The target is a DUF2199 domain-containing protein from Stenotrophomonas: MQTTRSVPLFDARCSQCGAMFAHPSLGDAVYGELLLCSVDGRQHAIVEGFSAVPAQVAALLADDPHTALWPVLAALADPPAGASWSVALHCPYCGQPDPAFQEGARCGMVEVPVARFTRCATGDLAAQVARLVDSLR

The starting design is a 63-residue minibinder: NKEIESLAKEAEKLAEYLPERSQKGFYYYYNKAIKIVENAKSDEDLDEAIKQLFIFLKILKRR

Co-folded model of the target and the binder:
């Protein structure tokens, strides 16, 4: 069973297509967590940086000042149905990534799953991270 | 060592902004780094402690 968390929901307007939608948000400050959004804008997950696999990935990247942790974690996380993860928010109507959004008022709460890393755990994590570092350059 | 002290201070300051669930994970790894420093017998051991502190900074920062 996948863990979920209740997080704030905010109104938004896409500057490209004009669509109104709501999106979850973890807030503005650096908190050791990141909200992932599918590239089609319809699914979300939370990466908890101080959990087992994310911390191991951070350890593998400790000597690499150029590679950001979060894009690597987005690629390693068990993928959303029919899509890929992004570290940016995406409009669920046209796919336009942030920063093209105008964020509005808080409008509720939503349950968001915590990202799982079960697929990458069946293989050599260091090799997977090394390949991702190469592809993200 | 001044580099270790600086990194540890930065990590503790940023950890104040962590949600409660993440603070347990942070302190688990932070205490491991502190034990490496306490048990250090060589410059290599101190380099390992610095590496552990960089891990925390990568996790605490979104970029």
């Amino acid at each position: 069973m996948q863990t979920t968390r209740s997080v704030p929901l905010f109104d938004a307007r896409c500057s490209q297509c004009g669509a109104m939608f709501a999106h979850p948000s973890l807030g503005d400050a650096v908190y050791g967590e990141l909200l992932l959004c599918s590239v089609d804008g319809r699914q979300h997950a939370i990466v908890e940086g101080f959990s087992a696999v994310p911390a191991q990935v951070a350890a593998l990247l400790a000597d690499d000042p150029h590679t950001a942790l979060w894009p690597v974690l987005a690629a390693l996380a068990d993928p959303p149905a029919g899509a890929s993860w992004s570290v940016a928010l995406h409009c669920p109507y046209c796919g336009q990534p942030d920063p093209a959004f105008q964020e509005g008022a808080r409008c509720g709460m939503v349950e968001v799953p915590v990202a799982r890393f079960t697929r990458c755990a069946t293989g050599d994590l260091a090799a997977q991270v090394a390949r991702l570092v190469d592809s993200l350059r | 060592n001044k580099e270790i002290e600086s990194l540890a201070k930065e990590a503790e300051k940023l950890a104040e902004y962590l949600p409660e669930r993440s603070q347990k994970g942070f302190y688990y790894y932070y205490n491991k780094a502190i034990k490496i420093v306490e048990n250090a017998k060589s410059d290599e051991d101190l380099d390992e402690a610095i590496k552990q502190l960089f891990i925390f900074l990568k996790i605490l920062k979104r970029r």

The site on the target includes a helical surface rich in alanine (A52, A55, A58, A59, A62), with the larger hydrophobic residues L61, L69 and W70 nearby. Loops supply the aromatic Y31 and F50, and strands supply the charged R5, E33 and E48. All structures and outcomes here are computed rather than measured, with effects on binding judged by scoring the interfaces of predicted complexes. Each mutation is made in the best design so far, called the reference. At first this is the starting design, which cannot be placed on the target with confidence.

Trial 1, I to V at position 55, performs about level with the reference in silico. Valine shortens this side chain in binder helix 3 by one carbon, but neither version docks reliably, so there are no contacts to compare. Isoleucine stays.

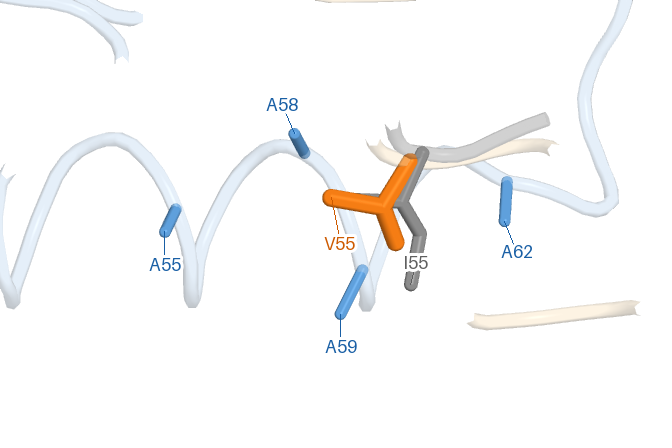
I to V at position 55 near target A55, A58, A59 and A62, with the old side chain gray, the new one orange and target residues blue. Dashes in these pictures mark polar contacts in a single prediction; a bond that most other predictions lack is treated as absent in the text.

Trial 2 changes Y to V at position 17 and makes little computed difference. The valine, in helix 1, rests against target Y31, but the reference offers no dependable pose for comparison. The mutation is not kept.

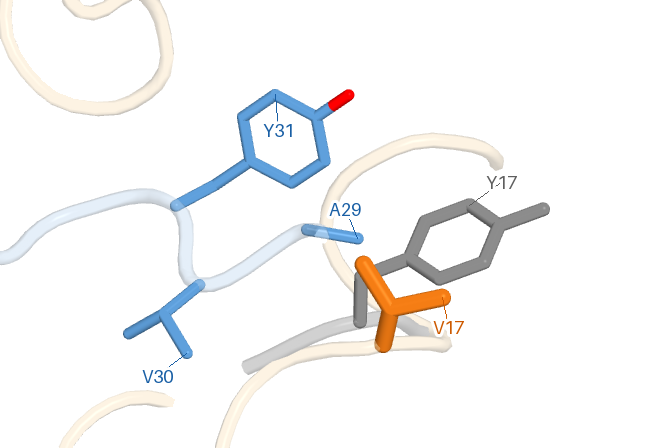
Y to V at position 17, beside target A29, V30 and Y31.

In trial 3, R to A at position 62 outperforms the reference in silico. The binder now has a credible pose, in which this alanine in its C-terminal loop packs against target L69 and W70 and makes a backbone hydrogen bond to W70. A methyl group probably suits that hydrophobic patch better than a long, charged chain. This variant becomes the reference.

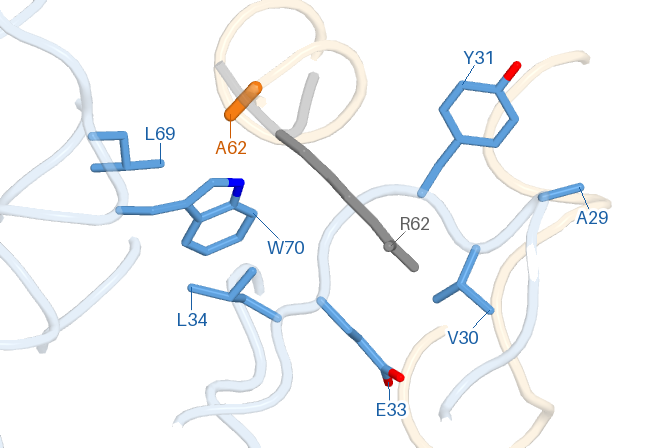
R to A at position 62, with target residues including Y31, E33, L69 and W70.

Trial 4, F to Y at position 26, underperforms in silico. Binder F26, in helix 2, lies against target F50, and with tyrosine the placement becomes uncertain. The added hydroxyl may be hard to accommodate in a nonpolar contact between rings.

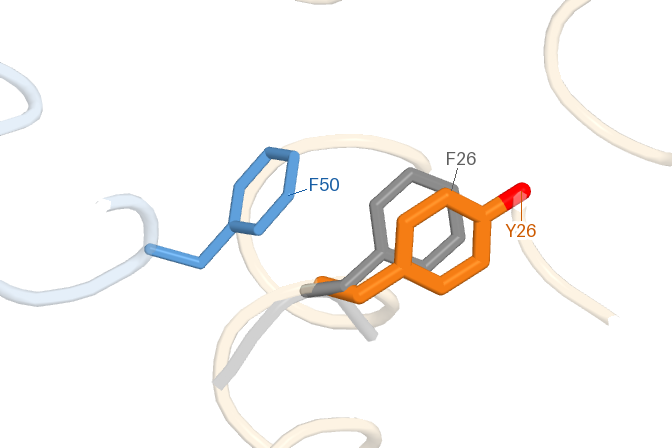
F to Y at position 26, next to target F50.

With R to K at position 21, trial 5 also underperforms in silico. Binder R21, in helix 2, lies along target R5 and E48 and forms a salt bridge with E48. Lysine keeps the charge but only grazes target T3, R5 and E48. Losing the bridge seems to outweigh a new contact between binder I59 and target A55.

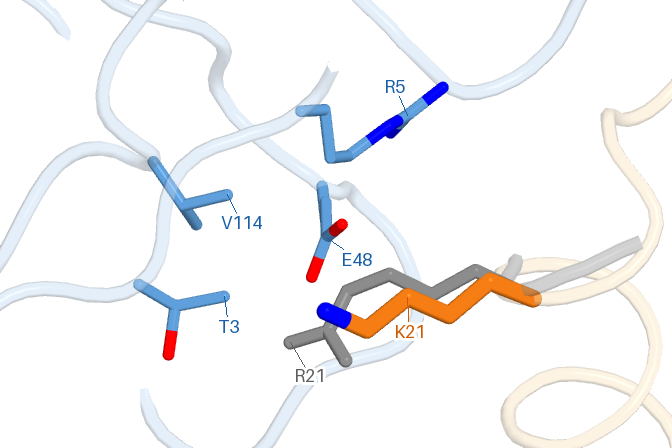
R to K at position 21, among target T3, R5, E48 and V114.

Trial 6 changes A to K at position 62, and the variant underperforms in silico. Alanine's packing with target L69 and W70 and its backbone hydrogen bond give way to an unreliable pose. As with the original arginine, a long cationic chain appears poorly suited here.

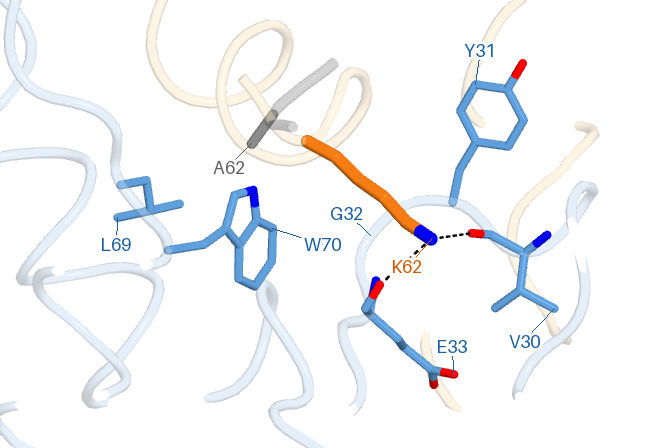
A to K at position 62, with target V30, Y31, G32, E33, L69 and W70.

In trial 7, L to Y at position 60 underperforms the reference in silico. Binder L60, in helix 3, contacts target F50, whereas the tyrosine variant has no settled position. A larger, more polar ring may not fit where leucine does.

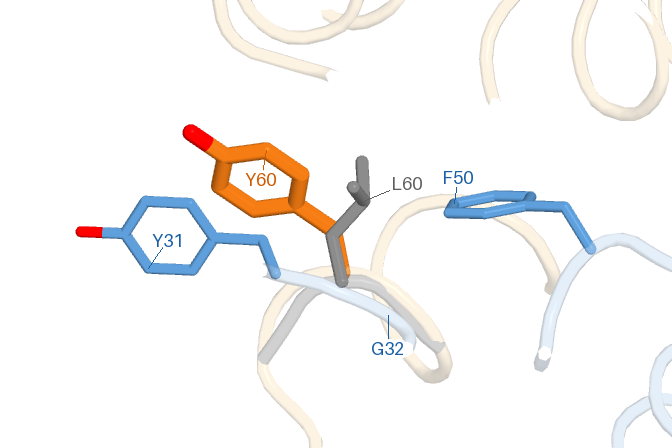
L to Y at position 60, near target Y31, G32 and F50.

Trial 8, R to M at position 63, underperforms by a wide margin in silico. The binder's terminal arginine lies against target Y31, and confidence in the pose is lost with methionine. Arginine's flat, charged tip can pair favorably with an aromatic ring, which may be what methionine fails to replace.

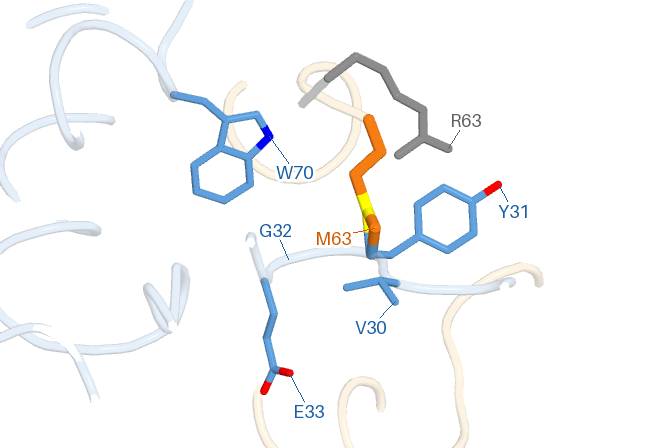
R to M at position 63, with target V30, Y31, G32, E33 and W70.

Trial 9 changes P to N at position 19 and outperforms the reference in silico. In the loop between binder helices 1 and 2, proline simply touches target E33, while asparagine forms a hydrogen bond to it. An amide donor is plausibly a better partner for that carboxylate. N19 is carried forward with binder A62.

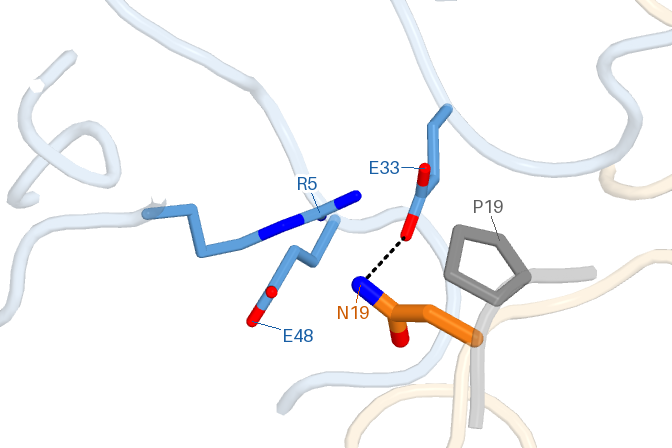
P to N at position 19, near target R5, E33 and E48.

In trial 10, K to Y at position 58 greatly underperforms in silico. The helix 3 lysine contacts target L61, while tyrosine also reaches target A58 and L69 and hydrogen bonds to the backbone of T67. Binder Q23, F54 and L60 gain contacts too. However, binder L18 leaves target F50, binder N19 loses its bond to target E33, and binder R21 loses its bridge to target E48. The ring may shift the binder, buying local packing at the cost of more valuable interactions.

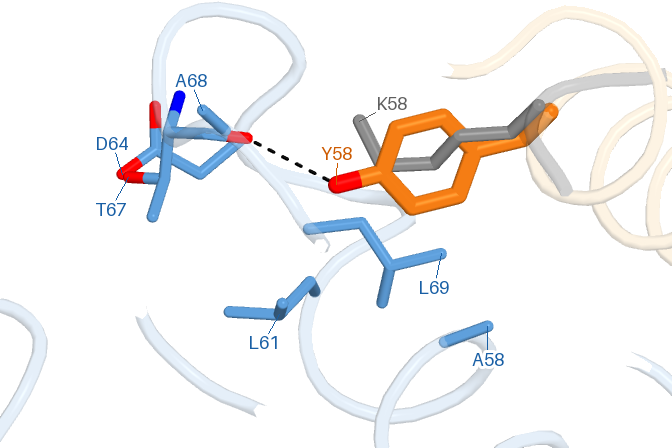
K to Y at position 58, with target A58, L61, D64, T67, A68 and L69.

Trial 11, I to A at position 55, outperforms the reference by a wide margin in silico. Isoleucine contacts target A58, A59 and A62, and alanine keeps only A58 and A59. Elsewhere, binder K51 now meets target A59, and binder K58 hydrogen bonds to the backbone of target D64. The gain comes despite binder R21 approaching the like-charged target R5 and binder A62 losing its backbone bond to target W70.

A small side chain probably lets helix 3 seat better against the target's alanines. The earlier valine may have been too modest a reduction, or of no use in a design that lacked a pose. The alanine joins the reference.

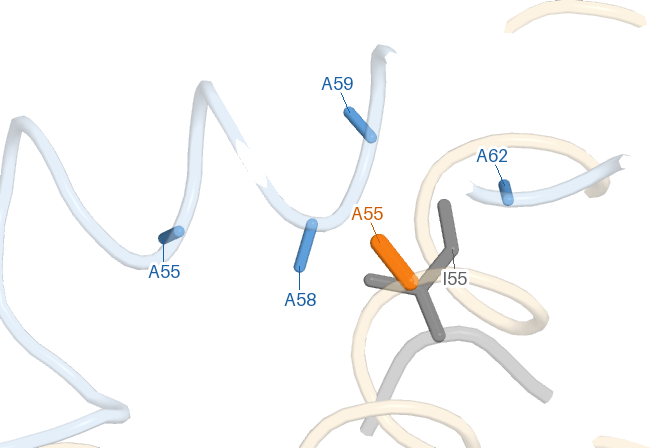
I to A at position 55, facing target A55, A58, A59 and A62.

With R to W at position 63, trial 12 underperforms heavily in silico. In this reference, binder R63 both packs against and hydrogen bonds to target Y31, while the tryptophan variant cannot be placed reliably. Together with methionine, this suggests that hydrophobic bulk is no substitute for arginine's charge and donors.

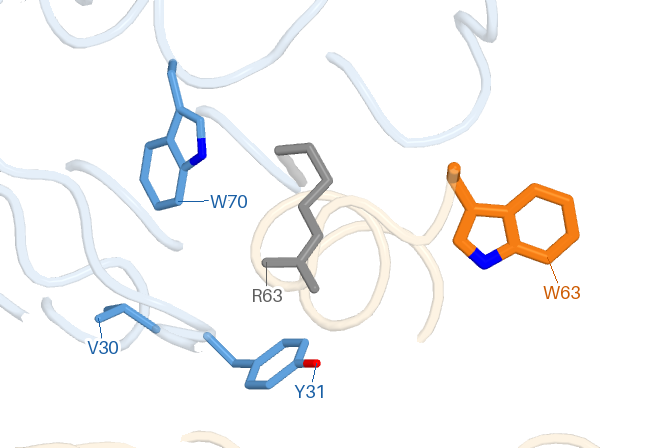
R to W at position 63, laid onto the earlier design's pose beside target V30, Y31 and W70.

Trial 13 changes A to M at position 55 and underperforms in silico. Methionine keeps the contacts with target A58 and A59 and adds target A55, while binder K58 gains target A58. However, binder K51 loses target A59 and binder I59 loses target L69. This fits the idea that bulk here disturbs the seating of helix 3.

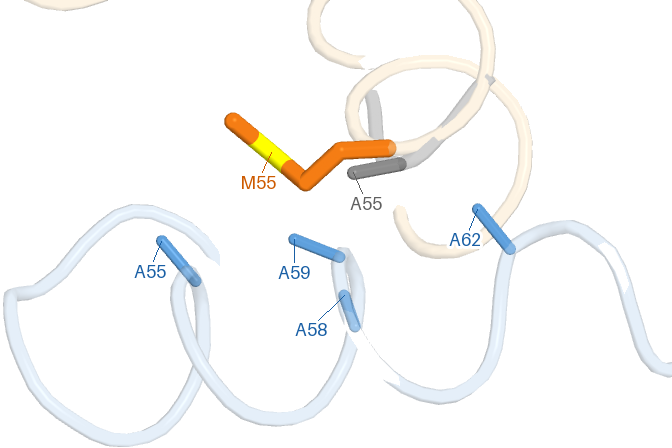
A to M at position 55, facing target A55, A58, A59 and A62.

In trial 14, I to Y at position 59 underperforms sharply in silico. Binder I59, in helix 3, nestles among target G49, F50, A58 and L69, linking the loop and helical parts of the site. Tyrosine leaves no trustworthy pose, probably because its long, polar-tipped ring does not fit that space.

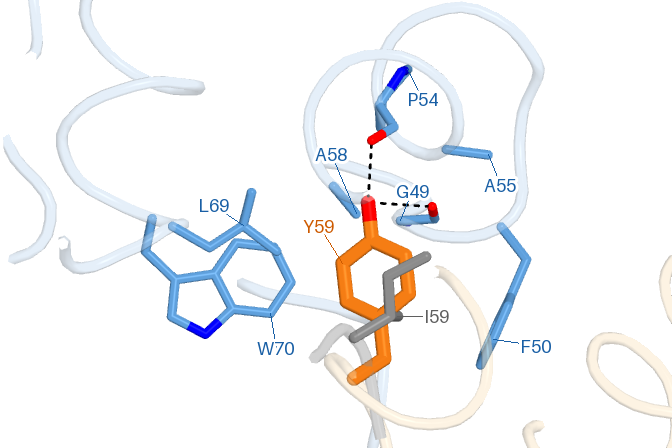
I to Y at position 59, among target residues including G49, F50, A58 and L69.

Trial 15, G to L at position 25, strongly underperforms the reference in silico. The helix 2 glycine only skims target F50, and leucine makes similarly marginal contact with target E48 and F50. Binder K58 and I59 even gain contacts, with target A58 and A55 respectively. The contacts do not explain the loss.

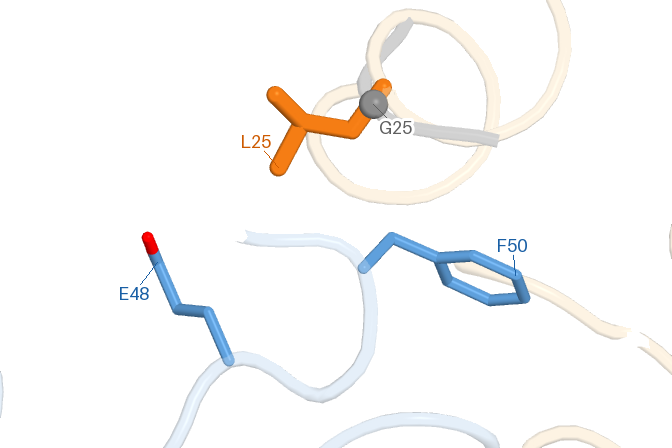
G to L at position 25, near target E48 and F50.

Trial 16 changes Y to L at position 17 and roughly matches the reference in silico. Both side chains lean on target Y31, suggesting that this contact needs neither a ring nor a hydroxyl. Tyrosine stays.

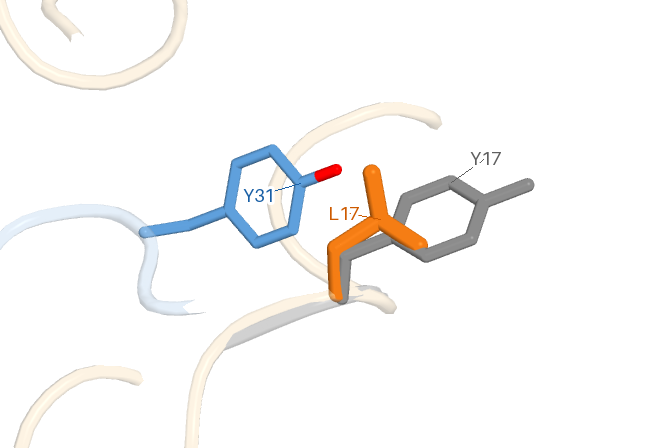
Y to L at position 17, next to target Y31.

In trial 17, F to L at position 56 comes out about even in silico. Either residue contacts target F50 from helix 3. Binder R21 loses its packing with target E48 and binder S22 its hydrogen bond to target E33, with no clear net cost. The reference is unchanged.

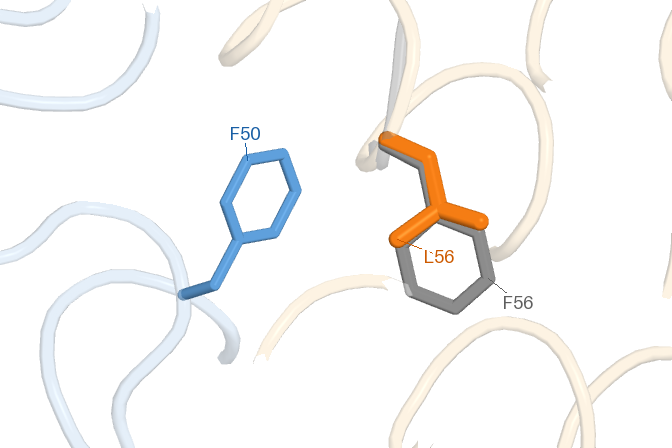
F to L at position 56, next to target F50.

Trial 18 repeats A to K at position 62, now with binder N19 and A55 present, and again underperforms in silico. This time a pose is available: lysine hydrogen bonds to the backbone of target V30 and E33 and contacts target L34 and W70, but gives up L69. Binder L14 gains target Y31 and binder I59 gains target G32 and W70, while binder K51 loses target A59. The additions apparently do not compensate for the fit that alanine allows.

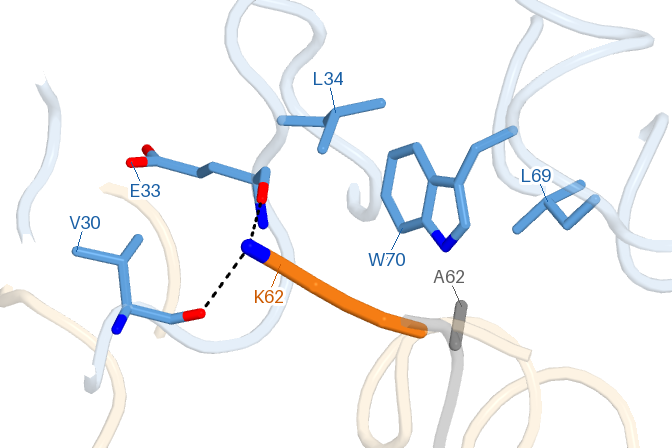
A to K at position 62, with target V30, E33, L34, L69 and W70.

Trial 19, A to M at position 62, underperforms the reference in silico. Methionine trades target L69 for A68, keeps contact with target W70 and restores the backbone hydrogen bond to it. Since methionine is uncharged, length is the likelier problem it shares with lysine and arginine.

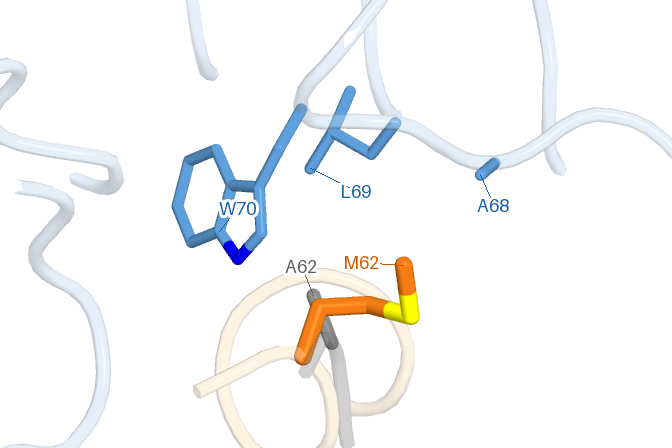
A to M at position 62, beside target A68, L69 and W70.

The top-ranked design is the variant from trial 11, which combines P to N at position 19, I to A at position 55 and R to A at position 62. It far outperforms the starting design in silico, and its interface is predicted with confidence.

Its sequence is: NKEIESLAKEAEKLAEYLNERSQKGFYYYYNKAIKIVENAKSDEDLDEAIKQLFAFLKILKAR

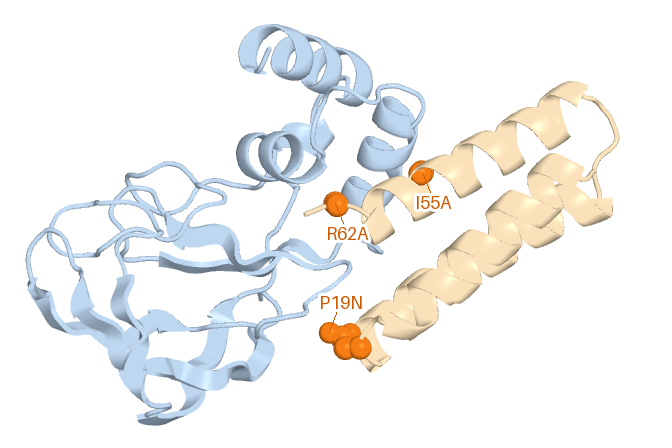
The whole final complex, with the target pale blue, the binder pale orange and the side chains that differ from the start as orange spheres.

The predictions favor a binder that presents small side chains to the target's helical surface: alanine at position 55 against target A58 and A59, and alanine at position 62 against target L69 and W70. Around target F50 they favor a hydrophobic cluster, here binder L18, F26, Y29, F56, I59 and L60, although L18 and Y29 are untested. Leucine serves about as well as the aromatic residues at binder positions 17 and 56.

The polar contacts appear more particular. Predicted binding is best with asparagine at position 19 donating a hydrogen bond to target E33, arginine at 21 bridging to target E48, and arginine at 63 against target Y31. Lysine is preferred to tyrosine at position 58, where it reaches the backbone of target D64 and T67.

On the binder, the predictions argue against tyrosine at positions 26, 59 and 60, bulky side chains at 55 and 62, leucine in place of G25, lysine in place of R21, and hydrophobic replacements for R63. Extra contacts at a mutated residue do not by themselves improve predicted binding, so each needs weighing against what happens across the rest of the interface.